User: This site poses a mixed problem. A greasy helical patch on the target (M85, F89, F90, G93, I94, L97) calls for nonpolar side chains, yet charged residues (R49, D68, K72, D99, K140) and a polar loop (S74 to Q77) surround it, so a binder has to bury oil and match charge at once. The target is a PsbP C-terminal domain-containing protein from Cytophagales, possibly shown as one domain only. The binder is a nanobody.

Target sequence: MIKIGLLIFLFFNINEEGHKLVKTKITNNITVSIPKELMAMTPEDIALRHPSVRKPIAAFTDPDRVIDFSIKTSATQWPDANIEMSQQFFKAGIYNLYDRVEMIEEGIREIHHKKYIYFEFDSRINGDRRAIGDQEAIVKYSYVLYLVEKNRTLVITFTCPDQMKSEWQETARAVMNSLKIK
Starting binder sequence: EVQLVESGGGLVQPGGSLRLSCAASGRTSGIVVMAWFRQAPGQEREFVAGIDLKTGTTLYADSVRGRFTNSRDNSKNTLYLQMNSLRAEDTAVYYCAALVGERGFHGDPGDLTMYWGQGTLVTVSS

Co-folded model of the target and the binder:
């Protein structure tokens, strides 16, 4: 019994000291709770960090520009035929995007009446010493949701540097759990 | 940027066999998955079979498991679908698809793109 109590106490204390969440209306159809520390990306931030001709539906960052939370439409129009198949194909895509992926958790989960494919992982893109200024390796924590709908696929992504993972991991999970998409 | 051309469709009797081919060309270096989908008249496009090109792992829809075999040649740019024990319900236009990822410098899970071929008709009829 004492061990059960201690486990519950540790679980409940992880998130409270870090970040307060503010319920934010992104569109008439999308609501999410965003940490007070994050602010909407400027057009310049978006051009640098999300350079697609398709602008994100929402993009938030911190004052130091190291945390990224975004809601985007994917370039992929995936038939809504088999969620388990889609999970395996998105997983293959994720492993192709990085030099190393350490999967923490993956699966299919329901958040406010919608089924999402999710991946929570650590990743590495190796450095390139040939670049000006010696490009360092990029090591990040990521939480990603895919919502495959008949007319679109939405990709919701939270990332932060690996050294901030312990501070932000529970907050990332709380942000994703707050997502409402009609 | 990636072109997919299916071939091998045709008319076949129930219980018969066909082999479909999908040739990929263009900028093929980023292809991570190749797959077959099909669409019967009045139906949504549905998954048939897929292969992870890095691991060789294959996945099949339950309706075709044991009857269809997905494979590729050693060039890695051609996907095959061997269809055995064909049934009337297998009648459809069969589409090849390729999932392409380019990681850029920072990696973006939304940078995955699906390309589609034009399809090849398979008719299973007496």
């Amino acid at each position: 019994m004492i061990k059960i109590g201690l486990l519950i106490f540790l679980f409940f204390n992880i998130n409270e000291e870090g970040h307060k969440l503010v319920k934010t209306k992104i569109t008439n159809n999308i609501t999410v709770s965003i940490p007070k520390e994050l602010m909407a990306m400027t057009p310049e931030d978006i051009a640098l960090r999300h350079p697609s001709v398709r602008k994100p539906i929402a993009a938030f960052t911190d004052p130091d520009r190291v945390i990224d939370f975004s809601i985007k439409t994917s370039a992929t129009q995936w038939p809504d035929a088999n969620i388990e198949m889609s999970q395996q194909f998105f997983k293959a895509g994720i492993y192709n995007l990085y030099d190393r992926v350490e999967m923490i958790e993956e699966g299919i989960r329901e958040i406010h009446h919608k089924k999402y494919i999710y991946f929570e992982f650590d990743s590495r893109i190796n450095g390139d010493r040939r670049a000006i200024g010696d490009q360092e390796a990029i090591v990040k924590y990521s939480y990603v949701l895919y919502l495959v709908e008949k007319n679109r696929t939405l990709v919701i992504t939270f990332t932060c540097p690996d050294q901030m993972k312990s501070e932000w991991q529970e907050t990332a999970r709380a942000v994703m759990n707050s997502l409402k998409i009609k | 940027e990636v072109q997919l051309v299916e071939s091998g469709g045709g008319l076949v009797q129930p219980g018969g066999s066909l082999r479909l081919s999908c040739a990929a060309s263009g900028r093929t270096s980023g292809i991570v998955v190749m797959a077959w989908f099909r669409q019967a008249p009045g139906q949504e496009r549905e998954f048939v079979a897929g292969i992870d090109l890095k691991t060789g792992t294959t996945l099949y829809a339950d309706s075709v498991r044991g009857r269809f075999t997905n494979s590729r040649d050693n060039s890695k740019n051609t996907l095959y679908l061997q269809m055995n024990s064909l049934r009337a319900e297998d009648t459809a236009v069969y589409y090849c698809a390729a999932l392409v990822g380019e990681r850029g410098f920072h990696g973006d899970p939304g940078d995955l793109t699906m390309y589609w071929g034009q399809g090849t008709l398979v008719t299973v009829s007496s």

Expert: Two notes before the mutations. The structures and binding outcomes discussed here all come from computation; none has been measured. And numbering simply runs along each chain as shown, not by an antibody scheme. The starting binder is the first template, and a mutation joins the template only if it is predicted to improve on it.

User: Trial 1 pairs a CDR2 change with one near the end of CDR3. What's the likely effect of G50M/M114S?

Expert: Likely no real change, so the template stays as it is. Binder G50 has no steady contact, and M50 only grazes the target's Q88. M114 lies against the target's W78; S114 stays there and adds a hydrogen bond to the backbone of Q77. Elsewhere, F47 loses F89 and H106 loses I138, while K54 gains N96. The small polar serine probably swaps some greasy contact for polar contact, with little net effect.

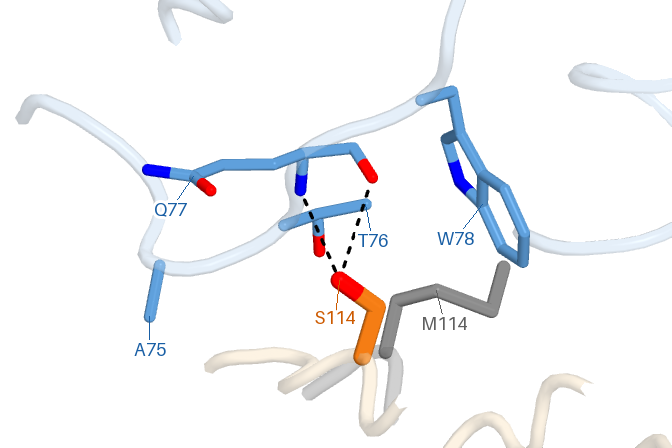
M114S beside target residues A75, T76, Q77 and W78, with the old side chain in gray, the new one in orange and the target in blue. Throughout, dashed lines are the polar contacts of just the one model drawn; only those that persist from model to model count as bonds in the text.

User: Trial 2 adds a single methyl group in CDR3. What would you expect if G101A were applied to the binder and then tested against the target?

Expert: Expect stronger binding, probably; A101 joins the template. G101 only brushes the target's N96, whereas A101 rests against L97. Binder L112 also reaches L97, though H106 gives up I138. A small nonpolar methyl likely suits this greasy stretch of helix better than a bare glycine.

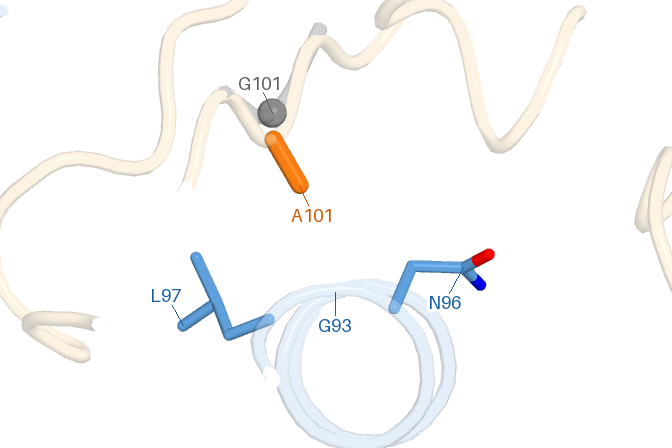
G101A beside target residues G93, N96 and L97.

User: Trial 3 exchanges one aromatic for a larger one, further along CDR3. Suppose someone swapped in F105W. Would that be an upgrade for binding?

Expert: No, more of a wash by prediction, and F105 stays in the template. The phenylalanine lightly touches the target's I125, Q135 and I138. The tryptophan turns up against L48 and R49 instead, while A101 gains N96 and the backbone of G107 hydrogen-bonds to Y98. Those extra contacts don't translate into a predicted gain, perhaps because either large aromatic can serve here.

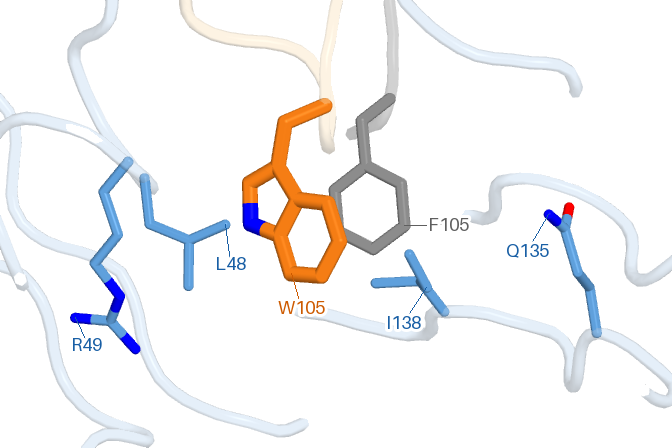
F105W beside target residues L48, R49, Q135 and I138.

User: Trial 4 gives another CDR3 glycine a side chain. Predict the direction in which G107T shifts affinity for the target.

Expert: Downward; affinity likely drops, and G107 is kept. The glycine makes only light contact with the target's L97, Y98 and I125. T107 presses more firmly on L97 and Y98, yet the prediction worsens, so more contact is not automatically better. One possible reason is that the added bulk crowds a spot that suits a bare glycine.

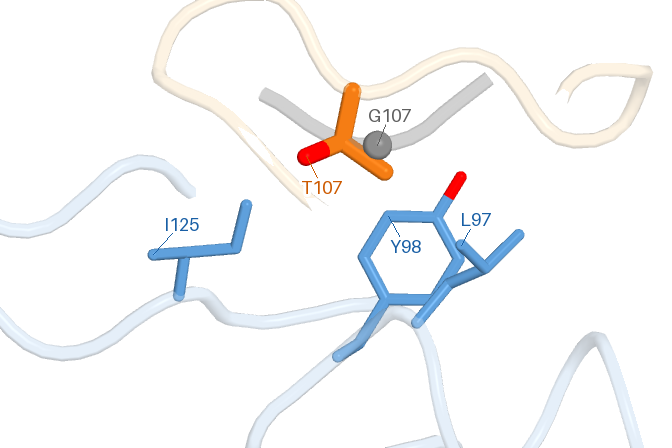
G107T beside target residues L97, Y98 and I125.

User: Trial 5 replaces two neighbouring charged residues in CDR3 with aromatics. Characterise the effect of E102W/R103Y on binding to the target.

Expert: Unfavourable: binding is expected to suffer, and the template keeps E102 and R103. At 102 little changes, since both the glutamate and the tryptophan only graze the target's L97. At 103, tyrosine still lies on L97 and I125 but loses arginine's salt bridge with D99. That lost charge pairing is a plausible cause, though the two mutations came together and can't be separated.

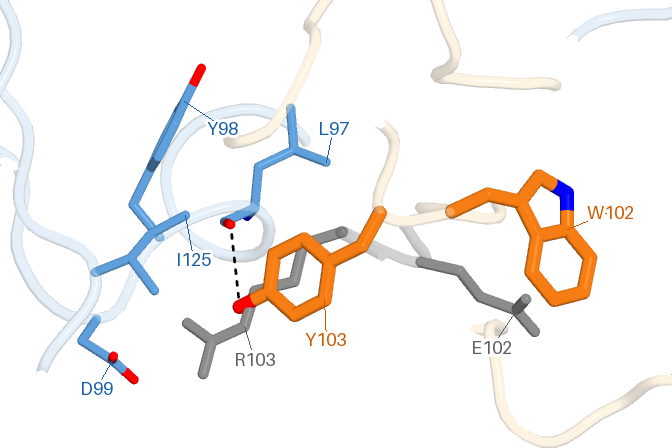
R103Y and E102W beside target residues L97, Y98, D99 and I125.

User: Trial 6 swaps one nonpolar side chain for its isomer, late in CDR3. What's the likely effect of L112I?

Expert: Likely a gain in binding, so I112 enters the template. Both residues sit on the target's F90 and G93, but leucine also reaches L97 where isoleucine reaches I94. Around it, Q39 gains a hydrogen bond to D80 and D52 one to N96, while R103 loses its salt bridge with D99 and D108 its salt bridge with K72. Size and greasiness barely differ between the two, so the gain may come from shape; the contacts alone don't settle it.

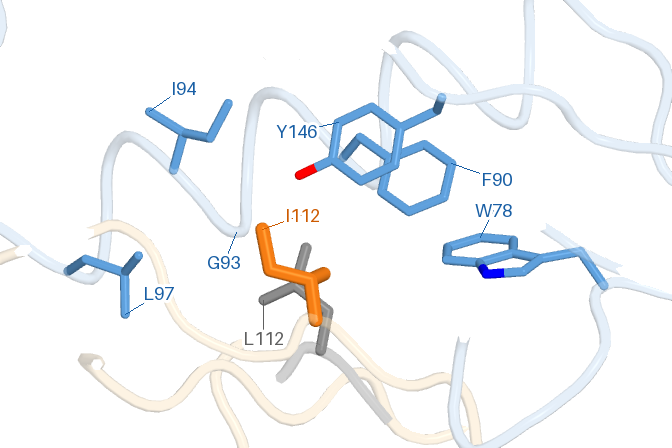
L112I beside target residues W78, F90, G93, I94, L97 and Y146.

User: Trial 7 reverses a charge in CDR3. What would you expect if D108R were applied to the binder and then tested against the target?

Expert: Expect weaker binding, likely; D108 stays. In the template, D108 forms salt bridges with the target's R49 and K140, despite sitting near the like-charged D68. R108 loses both and lies against P51, and the whole modelled pose shifts. A positive side chain would probably be repelled by R49 and K140.

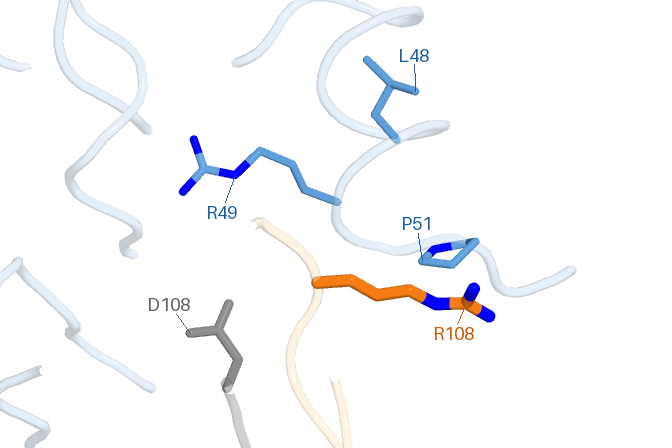
D108R beside target residues L48, R49 and P51, with the old binder laid onto the new pose.

User: Trial 8 enlarges the alanine at 101 and trades the aromatic at 105 for histidine, both in CDR3. Suppose someone swapped in A101L/F105H. Would that be an upgrade for binding?

Expert: No, a downgrade, and a large one by prediction; the template is unchanged. Oddly, both new side chains keep the old neighbours: L101 the target's G93 and L97, H105 its L48 and R49. The damage shows nearby, where I112 loses G93 and I94. The larger leucine may be crowding I112, but the pair leaves the blame unassigned.

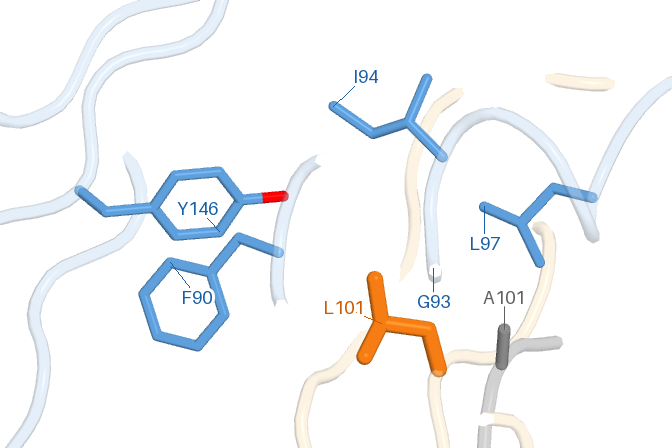
A101L beside target residues F90, G93, I94, L97 and Y146.

User: Trial 9 moves to CDR1 and lengthens a small nonpolar side chain. Predict the direction in which V32L shifts affinity for the target.

Expert: Downward, and steeply; affinity likely drops a long way, so V32 remains. Valine and leucine both rest on the target's N96, and no other contact changes. The listed contacts therefore don't explain the fall. Leucine's extra bulk fitting poorly is only a guess.

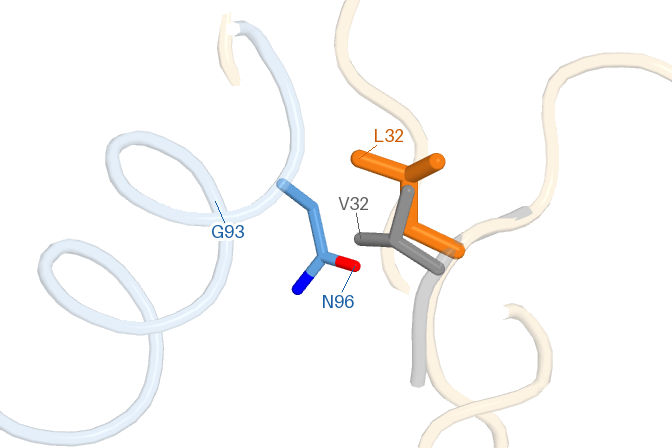
V32L beside target residues G93 and N96.

User: Trial 10 puts an aromatic at 99 and removes the one at 105, both in CDR3. Characterise the effect of L99F/F105L on binding to the target.

Expert: Unfavourable: binding is predicted to suffer badly, and the template keeps L99 and F105. F99 holds the target's F89 but exchanges A92 for W78. L105 keeps only a faint touch on L48 and loses R49. Binder F37 also leaves F89, and the hydrogen bonds from Q39 to D80 and D52 to N96 vanish. Leucine's lack of an aromatic ring at 105 may contribute, but neither mutation is tested alone.

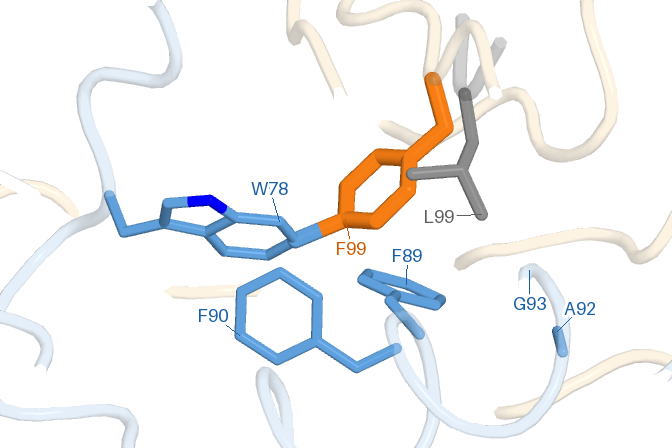
L99F beside target residues W78, F89, F90, A92 and G93.

User: Trial 11 replaces an acidic CDR3 residue with a large aromatic. What's the likely effect of D111W?

Expert: Likely a loss in binding; D111 stays. The aspartate forms a salt bridge with the target's K72. The tryptophan lies against S52 and K72 but carries no negative charge to pair with that lysine, which is the probable weakness. I112 also slips off G93 and I94, though its backbone gains a hydrogen bond to S74.

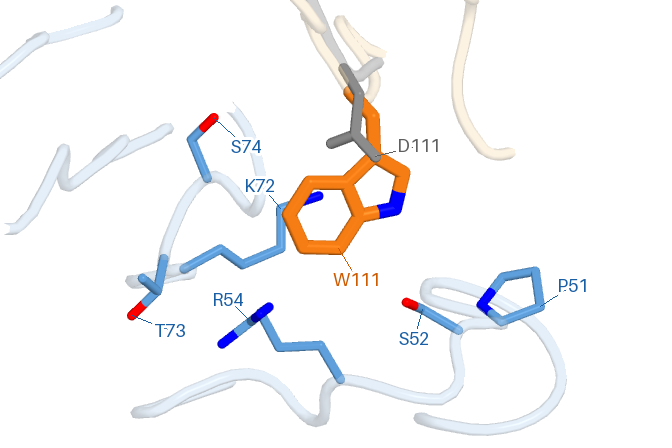
D111W beside target residues P51, S52, R54, K72, T73 and S74.

User: Trial 12 tries a different aromatic at the same place. What would you expect if D111F were applied to the binder and then tested against the target?

Expert: Expect weaker binding, likely, so D111 is retained. F111 merely grazes the target's K72 and T73, and again the salt bridge with K72 is gone. I112 exchanges G93 for Y146, and the hydrogen bonds made by Q39 and D52 are lost. Losing the negative charge beside K72 fits this result as well as the tryptophan's.

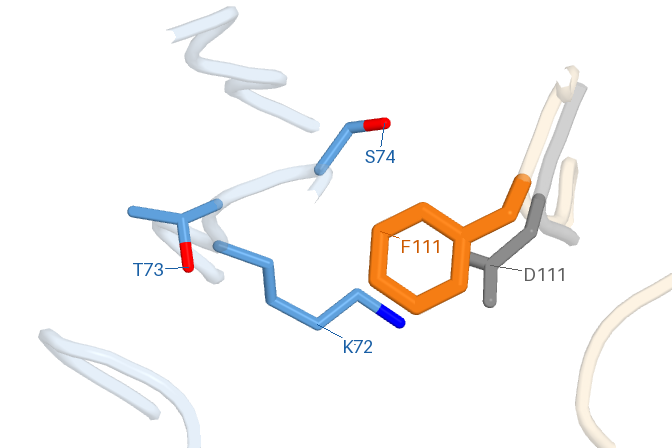
D111F beside target residues K72, T73 and S74.

User: Trial 13 returns to CDR1, this time shortening the side chain at 32. Suppose someone swapped in V32A. Would that be an upgrade for binding?

Expert: No, more of a wash, according to the prediction; V32 stays. A32 still rests on the target's N96. D111 trades its salt bridge with K72 for contact and a hydrogen bond with S74, and the Q39 and D52 hydrogen bonds disappear, yet the backbone of I112 gains one to S74. A smaller side chain seems tolerable here, which is compatible with the guess that leucine is too bulky.

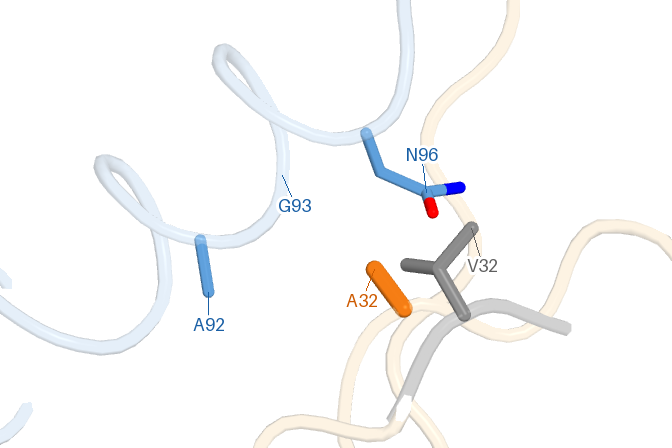
V32A beside target residues A92, G93 and N96.

User: Trial 14 places two charged side chains in CDR3, one on a glycine and one on a nonpolar residue. Predict the direction in which G107E/I112R shifts affinity for the target.

Expert: Downward; affinity likely drops sharply, and the template is kept. G107 offers a backbone hydrogen bond to the target's Y98, and I112 nestles against F90, G93 and I94. With the mutations, the model can't place either new side chain with confidence. A charged arginine is probably a poor match for that greasy patch, but the share owed to E107 is unknown.

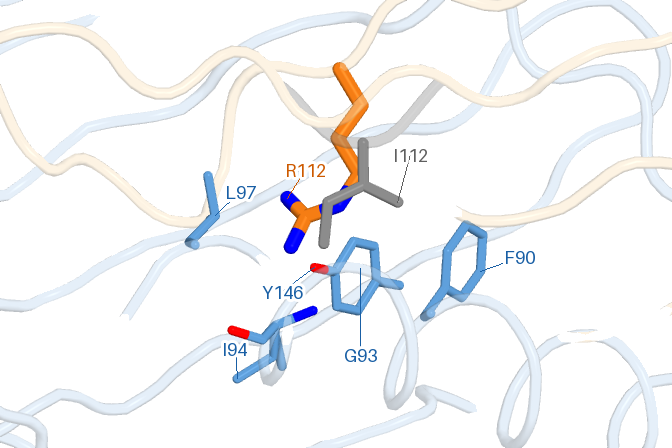
I112R beside target residues F90, G93, I94, L97 and Y146.

User: Trial 15 changes the arginine at 103 and puts a new one at 110, both in CDR3. Characterise the effect of R103H/G110R on binding to the target.

Expert: Unfavourable: binding is expected to suffer severely, so neither is adopted. R103 lies on the target's L97 and I125 and its side chain hydrogen-bonds to the backbone of L97; H103 finds no lasting contact. At 110, glycine and arginine alike only skim L97. The shorter histidine may simply fail to reach, though R110 could also be doing harm.

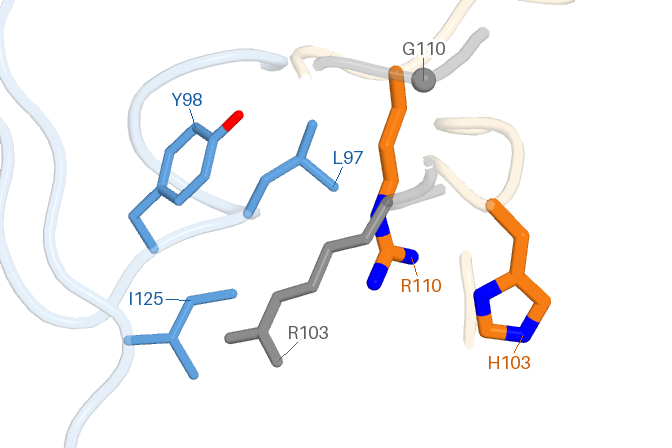
R103H and G110R beside target residues L97, Y98 and I125.

User: Trial 16 makes a proline a long nonpolar residue and a threonine an acidic one, both late in CDR3. What's the likely effect of P109M/T113E?

Expert: Likely a gain in binding; both mutations enter the template. P109 sits on the target's S142, V144, T157 and T159, while M109 moves to the greasier company of I94, L97 and F121, keeping T157. T113 only rests on T76, whereas E113 contacts S74, A75 and T76 and hydrogen-bonds to S74, to T76 and to the backbone of A75 and T76. R103 also regains its salt bridge with D99, though Q39 and D52 lose their hydrogen bonds. Nonpolar methionine on a greasy patch and polar glutamate on a polar loop both make sense, but how they share the gain is unknown.

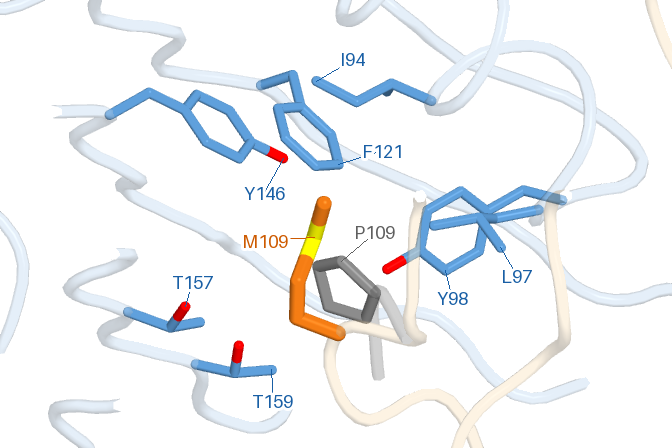
P109M beside target residues I94, L97, Y98, F121, Y146, T157 and T159.

User: Trial 17 adds one methyl group to the glycine at 110 in CDR3. What would you expect if G110A were applied to the binder and then tested against the target?

Expert: Expect much weaker binding, likely; G110 stays. The glycine faintly touches the target's L97 and Y98, and the alanine faintly touches K72. Nearby, L99 and I112 both lose W78, and E44 loses A81. So large a drop from so small a change isn't explained by these contacts; perhaps the loop needs glycine's flexibility here.

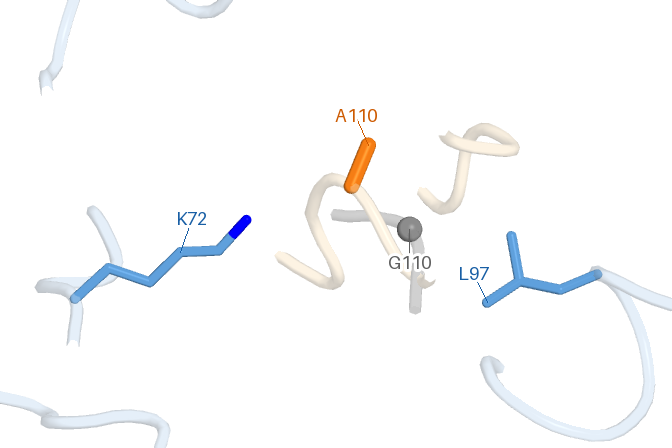
G110A beside target residues K72 and L97.

User: Trial 18 removes the aromatic at 105 and reverses the charge at 108, both in CDR3. Suppose someone swapped in F105I/D108K. Would that be an upgrade for binding?

Expert: No, a downgrade by prediction, and the template stands. F105 lies on the target's L48 and R49, but I105 makes no lasting contact. K108 gives up the salt bridges D108 has with R49 and K140 and sits on P51 instead. H106 also loses its backbone hydrogen bond to K140, and I112 loses F90. Like charges at 108 probably repel, with the missing aromatic a possible second cost.

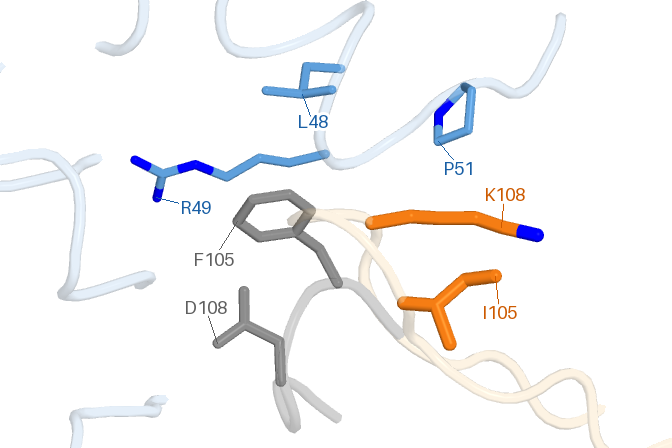
D108K and F105I beside target residues L48, R49 and P51, with the old binder laid onto the new pose.

User: Which design stands as the overall best, and how does it compare with the start?

Expert: It is the template from trial 16, which carries G101A, L112I, P109M and T113E. It is predicted to bind far better than the starting binder, and its modelled interface is confident. Whether it really binds is unknown.

Final binder sequence: EVQLVESGGGLVQPGGSLRLSCAASGRTSGIVVMAWFRQAPGQEREFVAGIDLKTGTTLYADSVRGRFTNSRDNSKNTLYLQMNSLRAEDTAVYYCAALVAERGFHGDMGDIEMYWGQGTLVTVSS

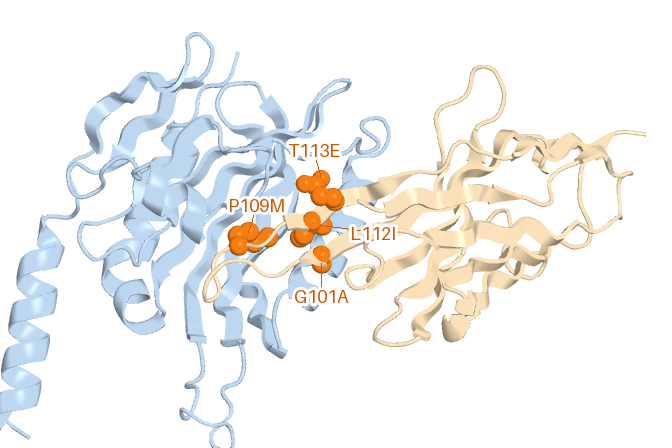
The whole final complex, with the target in pale blue, the binder in pale orange and the side chains that differ from the start as orange spheres.

User: So what does this target want from a binder?

Expert: The predictions favor a nonpolar core with charges matched around it. Against the target's helix, binder V33, A35, F47 and L99 cover F89, and I112 sits among F90, G93, I94 and L97. Isoleucine is preferred to leucine at 112, and the one trial with arginine there fares very badly, though G107E came with it. Position 101 favors a small alanine over glycine; leucine appears only in a poor pair. M109 suits the patch around I94, L97 and F121, but its gain is shared with E113, which suits the polar loop from S74 to T76.

Around that core, charge matters. Keep D108 for R49 and K140, since arginine alone lowers the prediction and lysine does so in a pair. Keep D111 for K72, where both aromatics fall short. R103 is worth keeping for L97, I125 and D99, though its replacements were only tried alongside other mutations.

Position 105 favors a large aromatic near L48 and R49: tryptophan matches phenylalanine, while histidine, leucine and isoleucine appear only in losing pairs. At 32, valine or alanine serves, but leucine is costly. Finally, leave G107 and G110 bare. Every side chain tried at either lowers the prediction, including threonine alone at 107 and alanine alone at 110, even where it adds contact. What to avoid, then, is bulk at the tight spots, positive charge facing R49 and K140, and any trade of a matched charge for mere surface contact.